Side-chain replacements in an antibody Fv against ARHGAP6

The target was human Rho GTPase-activating protein 6 (ARHGAP6).

Target sequence: LSLNPIYRQVPRLVDSCCQHLEKHGLQTVGIFRVGSSKKRVRQLREEFDRGIDVSLEEEHSVHDVAALLKEFLRDMPDPLLTRELYTAFINTLLLEPEEQLGTLQLLIYLLPPCNCDTLHRLLQFLSIVARHADDNISKDGQEVTGNKMTSLNLATIFGPNLLHKQKSSDKEFSVQSSARAEESTAIIAVVQKMIENYEALF

Starting Fv, numbered sequentially along each chain: VH: EVQLVQSGAEVKKPGESLKISCKGSGYSFTNYWIGWVRQMPGKGLEWMGIIYPGDSYTRYSPSFQGQVTISADKSISTAYLQWSSLKASDTAMYYCARTPYDEYSSYYFDYWGQGTLVTVSS VL: QSVLTQPPSVSGAPGQRVTISCTGSSSNIGAGYDVHWYQQLPGTAPKLLIYGNSNRPSGVPDRFSGSKSGTSASLAITGLQSEDEADYYCQSYDDSLSAYVFGGGTKLTVL

Folding the sequences together gives this model.
């Protein structure tokens, strides 16, 4: 795949959220699955929308930043993986296992450049989060609590936000479990494969 | 119709183990959270923890961390609450309840099981 | 002591209006988290009454209403009926505990 590192077209909100969470959220149990403050998230979103140079700092809750990232991806007019390619992404699961990864690479190449760069940044971040899921022992011998968010857990959360046929309304999304409960297995599997194979896809 | 059916009442002695169940039906079990709530006799509701059966992600209230185990078997649409060693103070009614996902609000419980009364006495 | 404070009891005559308060803090309701309400009739499991501060699930009469302001929330019941006699609980999320929190409950007596 062709990479264009000179002109990274990643929305500042996405890059800022990922940077903040990489710095402060990798050891946060249940990151992306703990409730956030709608009020604070709305305020942060408005600051980014005004084009002000927003600096996410230690005092910004990792759960609010996580919610902001999810909201941004959900609210995109076209999902990050695009409605045009929805069926193609889903149907990669019907291919032989050895063909699936190569086909995902081609589909990613077909994305608009901004979408491809954004997906690259997001999957890099999600792969890092997944690598910190399990409890571990540091080189200094101290216990390090994992965040408990596996690649499957992350795909479960992000899949529907990245790949869907219709934009969810705010009302439908607020009760999304009932509106979207039955469609998601294929979407989750595709996104899980992307997270787990991030380096091979880019 | 959404239903959560819990296992029957239990009478146990201190030190015994116990696993109670909550079977969901009428909806996609793996796409909704199941929470557990304790109600001690004559007292209010206490959140114990929550599980997403679709990927087994589990969280506990600080008050219950290490005291109980929450699990699920998605092949039979059943969530569980488990003690390795019961105490008399575990005597209570235990409810399971379903939670839709809502990334801005704390989870709310839209359907509840009938409750399982656990009595722990010597 | 409960993180969310409710009066232990309230009472009203049939047809009257009663309100039940739910007082939190800056780490829960004041942080912008929604408040939900549950009704527990005697001898039964709780039932969702209000979610997202003011939304009624299907089947809940419009004489039940919820509101939230600052660090507090309120459940209002108008046209009080004898079948409203129950325990009522508020619920929210608390940042400092990283947990769901329930109020202590309010027993409503219909006179």
């Amino acid at each position: 795949l062709s990479l264009n590192p000179i002109y990274r077209q990643v929305p500042r909100l996405v890059d800022s959220c990922c940077q903040h969470l990489e710095k402060h959220g990798l050891q946060t149990v249940g990151i992306f699955r703990v409730g956030s403050s709608k009020k604070r998230v709305r305020q942060l979103r408005e600051e980014f929308d005004r084009g002000i140079d927003v600096s996410l700092e230690e005092e910004h809750s990792v759960h609010d930043v996580a919610a902001l990232l999810k909201e941004f991806l959900r609210d995109m007019p076209d999902p990050l993986l695009t409605r045009e390619l929805y069926t193609a992404f889903i149907n990669t699961l019907l291919l032989e296992p050895e063909e699936q990864l190569g086909t995902l690479q081609l589909l990613i190449y077909l994305l608009p450049p901004c979408n491809c760069d954004t997906l690259h940044r997001l999957l890099q971040f999600l792969s890092i989060v997944a690598r910190h899921a399990d409890d571990n022992i540091s080189k200094d011998g101290q216990e390090v609590t994992g965040n408990k968010m596996t690649s499957l857990n992350l795909a479960t959360i992000f899949g529907p936000n990245l790949l869907h046929k219709q934009k969810s309304s705010d009302k439908e999304f607020s009760v999304q479990s009932s509106a979207r409960a039955e469609e998601s297995t294929a979407i989750i599997a595709v996104v899980q494969k992307m997270i787990e194979n991030y380096e091979a896809l880019f | 119709e959404v239903q959560l059916v819990q296992s029957g009442a239990e009478v146990k002695k201190p030190g015994e183990s116990l696993k109670i169940s909550c079977k969901g039906s009428g909806y996609s079990f793996t796409n909704y959270w199941i929470g557990w709530v304790r109600q001690m006799p004559g007292k209010g509701l206490e959140w114990m923890g929550i599980i997403y059966p679709g990927d087994s992600y589990t969280r506990y209230s600080p008050s219950f961390q290490g005291q109980v185990t929450i699990s699920a078997d998605k092949s039979i649409s059943t969530a569980y609450l488990q003690w390795s060693s019961l105490k008399a103070s575990d005597t209570a009614m235990y409810y399971c309840a379903r939670t839709p996902y809502d990334e801005y609000s704390s989870y709310y419980f839209d359907y509840w099981g009938q409750g399982t009364l656990v009595t722990v006495s010597s | 002591q409960s993180v969310l404070t409710q009066p232990p009891s309230v009472s009203g005559a049939p047809g009257q209006r009663v309100t039940i308060s739910c007082t939190g803090s800056s780490s829960n309701i004041g942080a912008g988290y929604d408040v939900h309400w549950y009704q527990q009739l005697p001898g039964t499991a709780p039932k969702l009454l209000i979610y997202g501060n003011s939304n009624r699930p299907s089947g809940v009469p419009d004489r039940f209403s919820g509101s939230k302001s600052g660090t507090s929330a309120s459940l209002a019941i108008t046209g009080l009926q004898s079948e409203d006699e129950a325990d009522y609980y508020c619920q929210s999320y608390d940042d400092s505990l990283s947990a769901y929190v329930f109020g202590g409950g309010t027993k409503l007596t219909v006179l």

All structures and binding effects described here were inferred by computation rather than observed.

1. The first mutant combined heavy-chain D55H, P100H and Y107E with light-chain G32Q. Heavy-chain Asp55 had formed a salt bridge with target Arg33 and hydrogen bonds with target Asn153, and heavy-chain Tyr107 had bonded to the Arg33 backbone. The other two positions had made little or no contact. Carrying these replacements, the binder was predicted to attach far less firmly, so the starting design remained the template, the best design so far. No reliable pose emerged, although removing an acid from beside an arginine was one plausible cause.

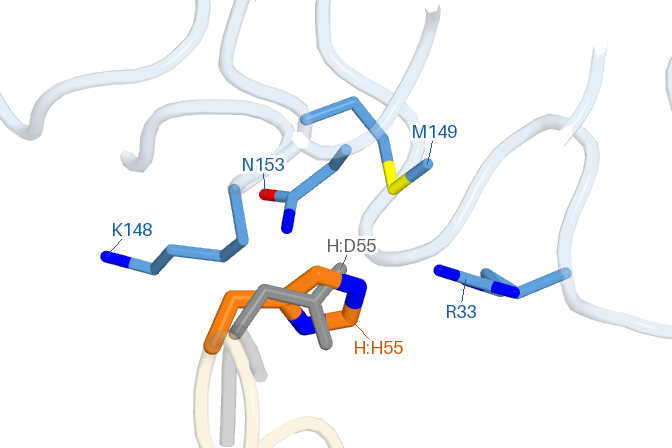
Heavy-chain D55H near target Arg33 and Asn153, with the old binder overlaid on the new pose, the old side chain gray, the new one orange and target residues blue. Throughout, dashed lines are the polar contacts of just the one model drawn; the text follows the consensus of the predictions, so the two can differ.

2. This mutant carried heavy-chain N31D, P100S, S105E and Y108W. Asn31 had rested against target Ala181, Ser105 had grazed target Gly35, and the other two had lacked steady contacts. These replacements raised predicted affinity greatly, and the mutant became the template. Heavy-chain Glu105 lay against target Phe32, Arg33 and Val34 and formed a salt bridge with target Lys70, while heavy-chain Asp102 and light-chain Asp34 paired with target Lys38. An acid reaching a basic patch seemed the likeliest explanation, though S105E was never tested alone.

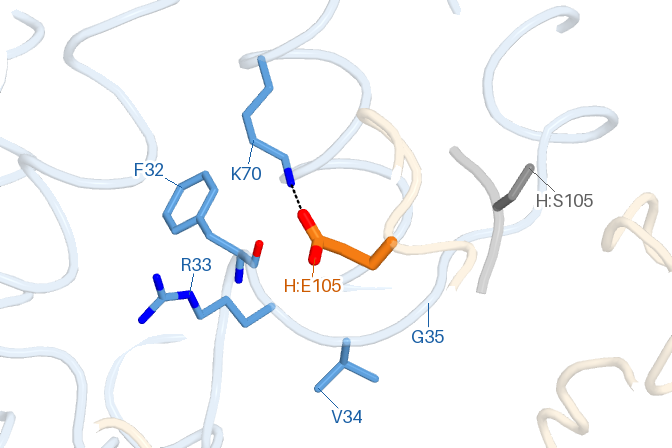
Heavy-chain S105E with target Phe32, Arg33, Val34 and Lys70, the old binder overlaid on the new pose.

3. Heavy-chain E103D and Y107Q were combined with light-chain A31R. Glu103 had formed a salt bridge with target Arg74, Tyr107 had only brushed target Arg33, and the Ala31 backbone had bonded to target Ser37. Relative to the template, computed affinity decreased sharply, and the mutant was dropped. Heavy-chain Asp103 kept the salt bridge, but the pose shifted: heavy-chain Gln107 met target Gly35, and light-chain Arg31 reached target Glu59 and Ser61. Heavy-chain Tyr104 traded a backbone bond with target Ser36 for one with Gly35. The new arrangement may have fitted less well, but no single replacement could be blamed.

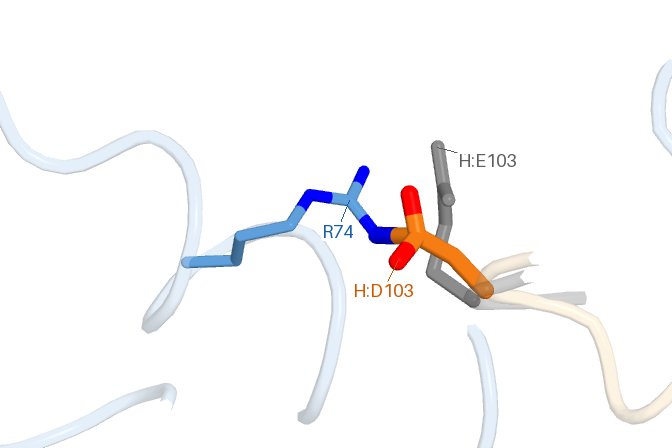
Heavy-chain E103D beside target Arg74.

4. Next came heavy-chain D31N, S56D and E103Q with light-chain S98Y. Asp31 had skimmed target Ser177 and Ala181, Glu103 had paired with target Arg74, and neither serine had held a contact. In the model, the binder appeared better at binding the target, and it became the template. Heavy-chain Gln103 hydrogen-bonded to both Glu71 and Arg74 of the target, heavy-chain Asn31 lay against target Ala181 and Glu182, and light-chain Tyr98 met target Val34. A neutral amide may have suited the mixed charges around position 103 better than an acid, although the four replacements shared the credit.

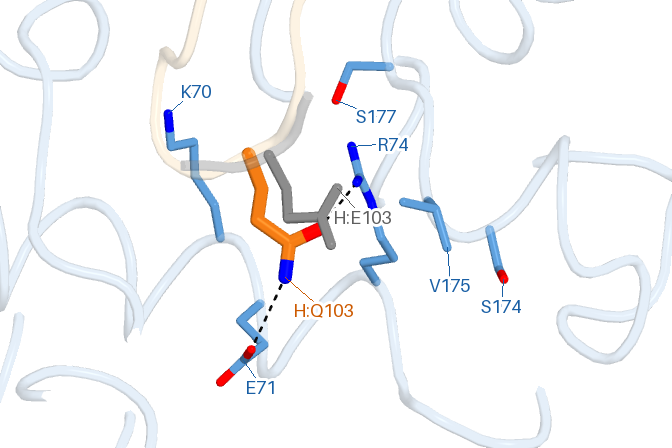
Heavy-chain E103Q among target Lys70, Glu71, Arg74 and Ser177.

5. Heavy-chain N31D was tried alone, replacing the asparagine that touched target Ala181 and Glu182. Here the replacement kept predicted binding about steady, and the template stood. Heavy-chain Asp31 only grazed target Ser184 and heavy-chain Gln103 lost its hold on target Arg74, but heavy-chain Asp102 regained a salt bridge with target Lys38. The gains and losses may have cancelled.

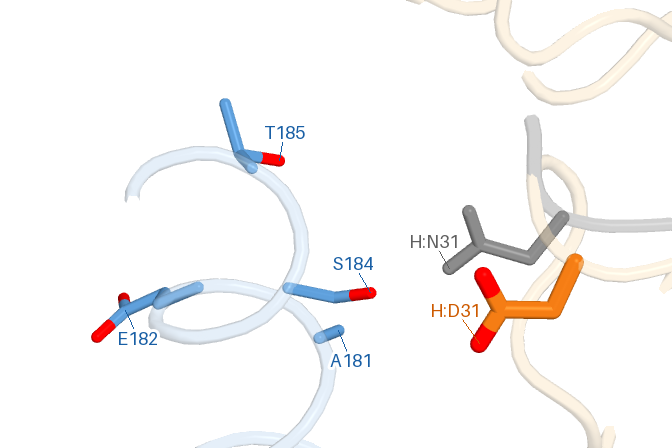
Heavy-chain N31D near target Ala181, Glu182 and Ser184.

6. Heavy-chain N31D was then paired with heavy-chain S106H. Asn31 had contacted target Ala181 and Glu182, whereas Ser106 had no regular partner. So edited, the binder was expected to bind about as strongly, and the template was retained. Heavy-chain Asp31 now touched target Gln176, and heavy-chain His106 bonded to the backbone of target Ser36. Comparison with the preceding mutant suggested that this extra hydrogen bond added little.

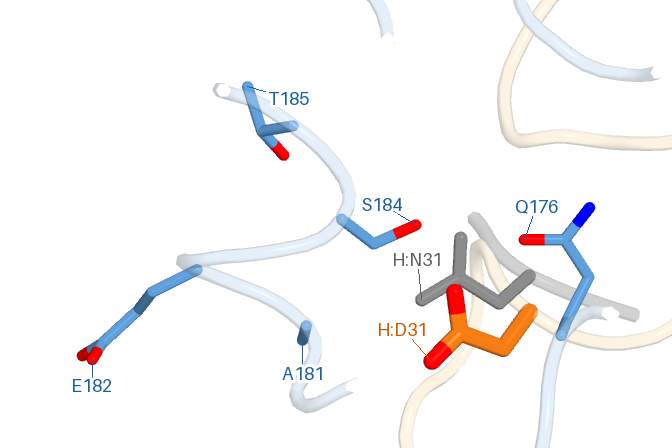
Heavy-chain N31D with target Gln176, Ala181 and Glu182.

7. This mutant joined heavy-chain Q103T and S106H. Gln103 had lain against target Glu71 and Arg74, bonding to both, and its backbone had bonded to target Lys70 and Ser177. Ser106 had been free of steady contacts. With these replacements, the binder was predicted to attach far less firmly, and neither was kept. Heavy-chain Thr103 still touched target Glu71 and bonded to Arg74, but lost the other hydrogen bonds, while heavy-chain His106 again bonded to target Ser36. Since the histidine had been tolerated before, threonine was the likelier cause, perhaps being too small for the site.

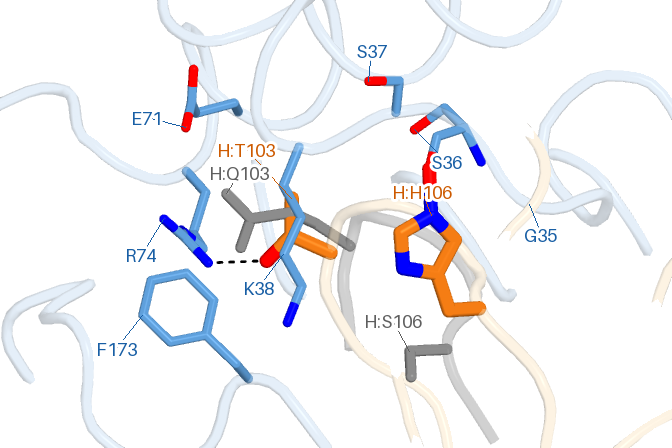
Heavy-chain Q103T and S106H with target Ser36, Lys38, Glu71 and Arg74.

8. Heavy-chain Q103M and S106H replaced the same two residues, the glutamine bonded to target Glu71 and Arg74 and the unengaged serine. The pair left modelled affinity essentially unchanged, and the template stayed. Heavy-chain Met103 lay along target Lys70, Glu71 and Arg74, and heavy-chain His106 contacted target Ser36 and Lys38. Only position 103 distinguished this mutant from the previous one, so methionine was clearly favored over threonine. Nonpolar contact with the carbon stems of charged residues could apparently substitute for side-chain hydrogen bonds.

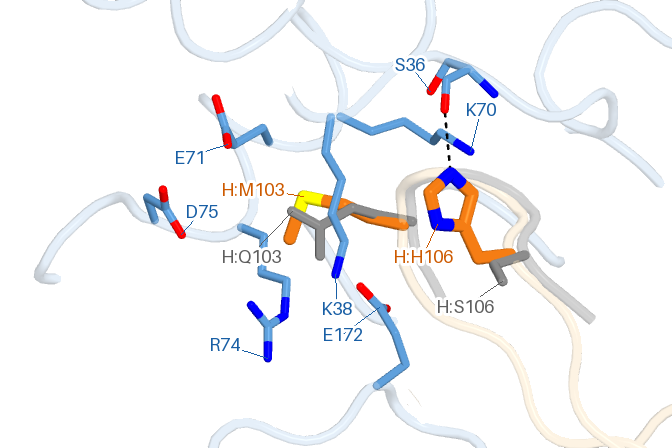
Heavy-chain Q103M and S106H with target Ser36, Lys38, Lys70, Glu71 and Arg74.

9. Heavy-chain N31S and Q103I came together. Asn31 had touched target Ala181 and Glu182, and Gln103 had bridged target Glu71 and Arg74. Against the template, predicted affinity increased slightly, and this mutant took its place. Heavy-chain Ser31 added a hydrogen bond to the backbone of target Ala181. Heavy-chain Ile103 nestled against target Lys70, Glu71 and Arg74 and kept both backbone bonds. Either replacement could have supplied the small gain. Isoleucine branches just as threonine does, so branching alone was unlikely to explain the threonine result.

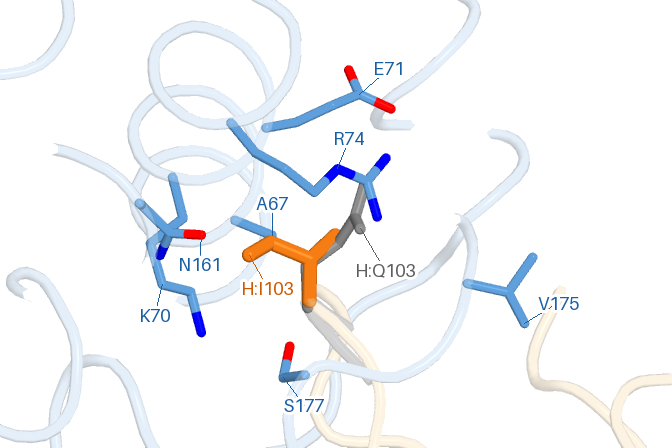
Heavy-chain Q103I among target Lys70, Glu71, Arg74 and Ser177.

10. Heavy-chain D56S and S106H altered two residues with no lasting target contact. In the model, they appeared to leave the binder no better or worse at binding, and they were not carried forward. Heavy-chain Ser56 stayed unengaged, heavy-chain His106 bonded to the backbone of target Ser36, and light-chain Tyr33 lost its hydrogen bond to target Arg40. The charge at position 56 seemed to matter little.

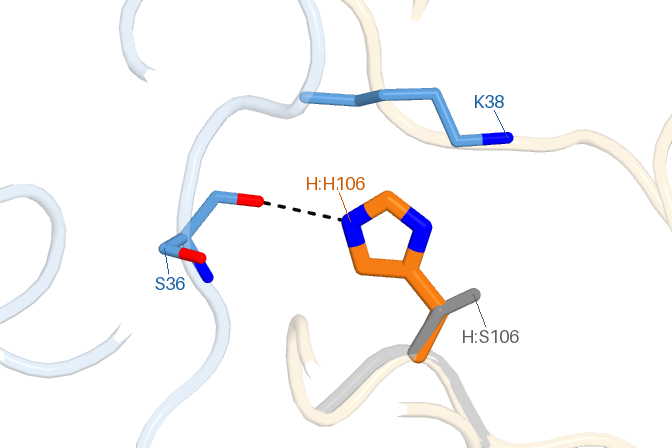
Heavy-chain S106H beside target Ser36 and Lys38.

11. Heavy-chain S31N and S106H were combined with light-chain Y98H. Ser31 had bonded to target Ala181, while neither Ser106 nor, in this template, Tyr98 had a steady partner. Here the replacements held computed binding roughly level, leaving the template in place. Heavy-chain Asn31 lost the hydrogen bond but still touched target Ala181 and Glu182, heavy-chain His106 met target Ser36 and Lys38, and light-chain His98 found no partner. The serine's bond therefore looked dispensable.

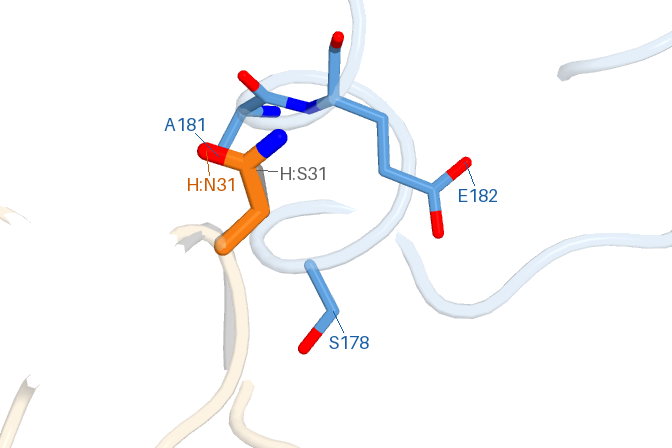
Heavy-chain S31N near target Ser178, Ala181 and Glu182.

12. This mutant carried heavy-chain S31D, D56S and S106H. Of the old residues, only Ser31 had consistently touched the target, at Ala181 and Glu182. With these changes, the binder was expected to bind about as strongly, and the template was kept. Heavy-chain Asp31 made only glancing contacts, while heavy-chain His106 and Asp102 and light-chain Asp34 engaged target Lys38. Those contacts may have offset a small loss at position 31.

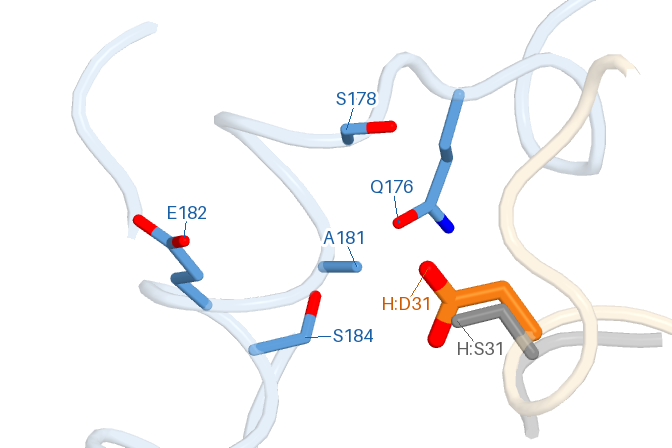
Heavy-chain S31D near target Ala181, Glu182 and Ser184.

13. Heavy-chain D102S and Y104I were made together. Asp102 had lightly touched target Val175 and Ser177. Tyr104 had pressed against target Lys38, Val41 and Glu71, hydrogen-bonding to Glu71 and, through its backbone, to target Ser36. Carrying this pair, the binder was predicted to attach far less firmly, and the mutant was discarded. No dependable pose was obtained. Loss of the tyrosine's ring and hydroxyl was the likelier cause, though losing the aspartate may have contributed.

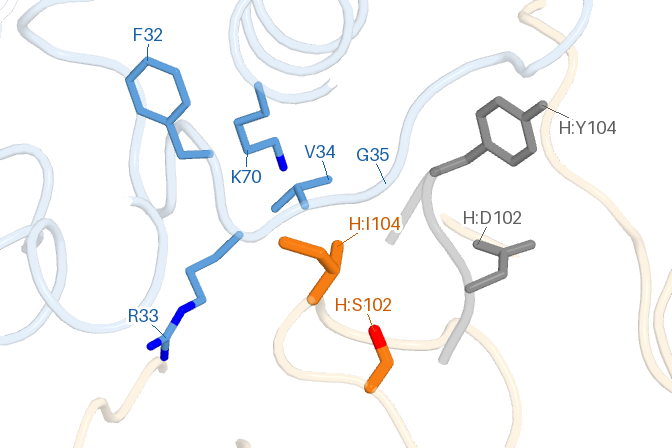
Heavy-chain Y104I and D102S with target Phe32, Arg33, Val34, Gly35 and Lys70, the old binder overlaid on the new pose.

14. Heavy-chain S31T and I103E replaced the serine bonded to target Ala181 and the isoleucine lying against target Lys70, Glu71 and Arg74. Together they lowered predicted affinity, and the template was unchanged. Heavy-chain Thr31 lacked the serine's hydrogen bond. Heavy-chain Glu103 restored the salt bridge with target Arg74 but sat close to target Glu71, against which heavy-chain Tyr104 no longer rested. Repulsion between the acids may have outweighed the salt bridge, consistent with the fourth mutant, though neither mutant isolated it.

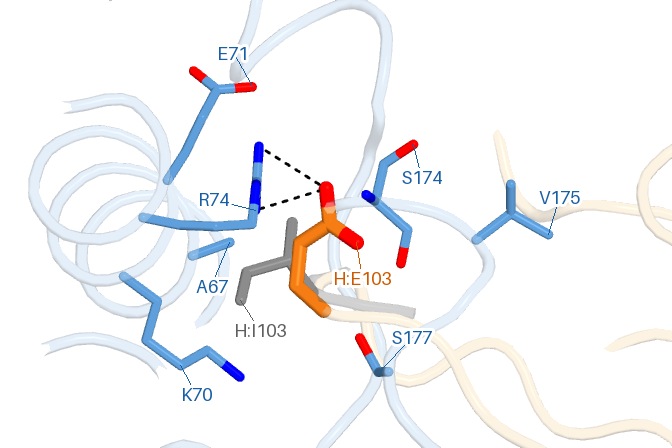
Heavy-chain I103E among target Lys70, Glu71, Arg74 and Ser174.

The best design was the ninth mutant, predicted to bind far better than the start. It carried heavy-chain N31S, S56D, P100S, E103I, S105E and Y108W, with light-chain S98Y.

Final sequence: VH: EVQLVQSGAEVKKPGESLKISCKGSGYSFTSYWIGWVRQMPGKGLEWMGIIYPGDDYTRYSPSFQGQVTISADKSISTAYLQWSSLKASDTAMYYCARTSYDIYESYWFDYWGQGTLVTVSS VL: QSVLTQPPSVSGAPGQRVTISCTGSSSNIGAGYDVHWYQQLPGTAPKLLIYGNSNRPSGVPDRFSGSKSGTSASLAITGLQSEDEADYYCQSYDDSLYAYVFGGGTKLTVL

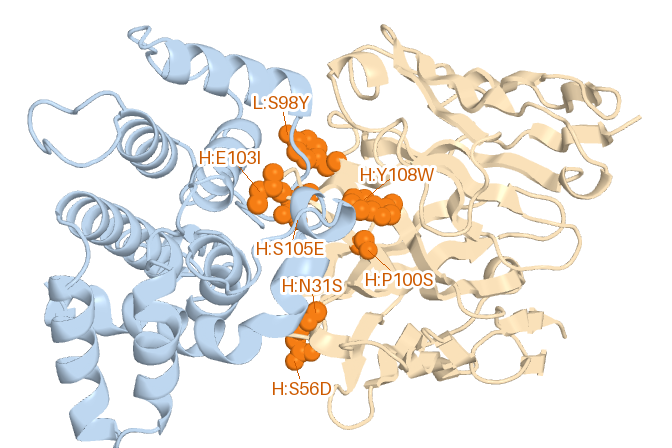
The whole final complex, with the target pale blue, the binder pale orange and side chains that differ from the start as orange spheres.

The predictions favored an interface centered on heavy-chain positions 103 to 105. Position 103 did best with a sizeable uncharged side chain (isoleucine, glutamine or methionine) against target Lys70, Glu71 and Arg74. The leading designs kept tyrosine at 104, spanning target Lys38, Val41 and Glu71, and glutamate at 105, paired with target Lys70. They also held target Arg33 with heavy-chain Asp55 and Tyr107, and target Ser37 with light-chain Ala31 and Tyr33. Heavy-chain position 31 accepted serine, asparagine or aspartate, and heavy-chain positions 56 and 106 tolerated the alternatives tried.

The predictions disfavored threonine at heavy-chain 103, and probably acids there too. Heavy-chain Asp55, Asp102, Tyr104 and Tyr107 and light-chain Ala31 looked safest left alone, although each was replaced only in combination with other changes.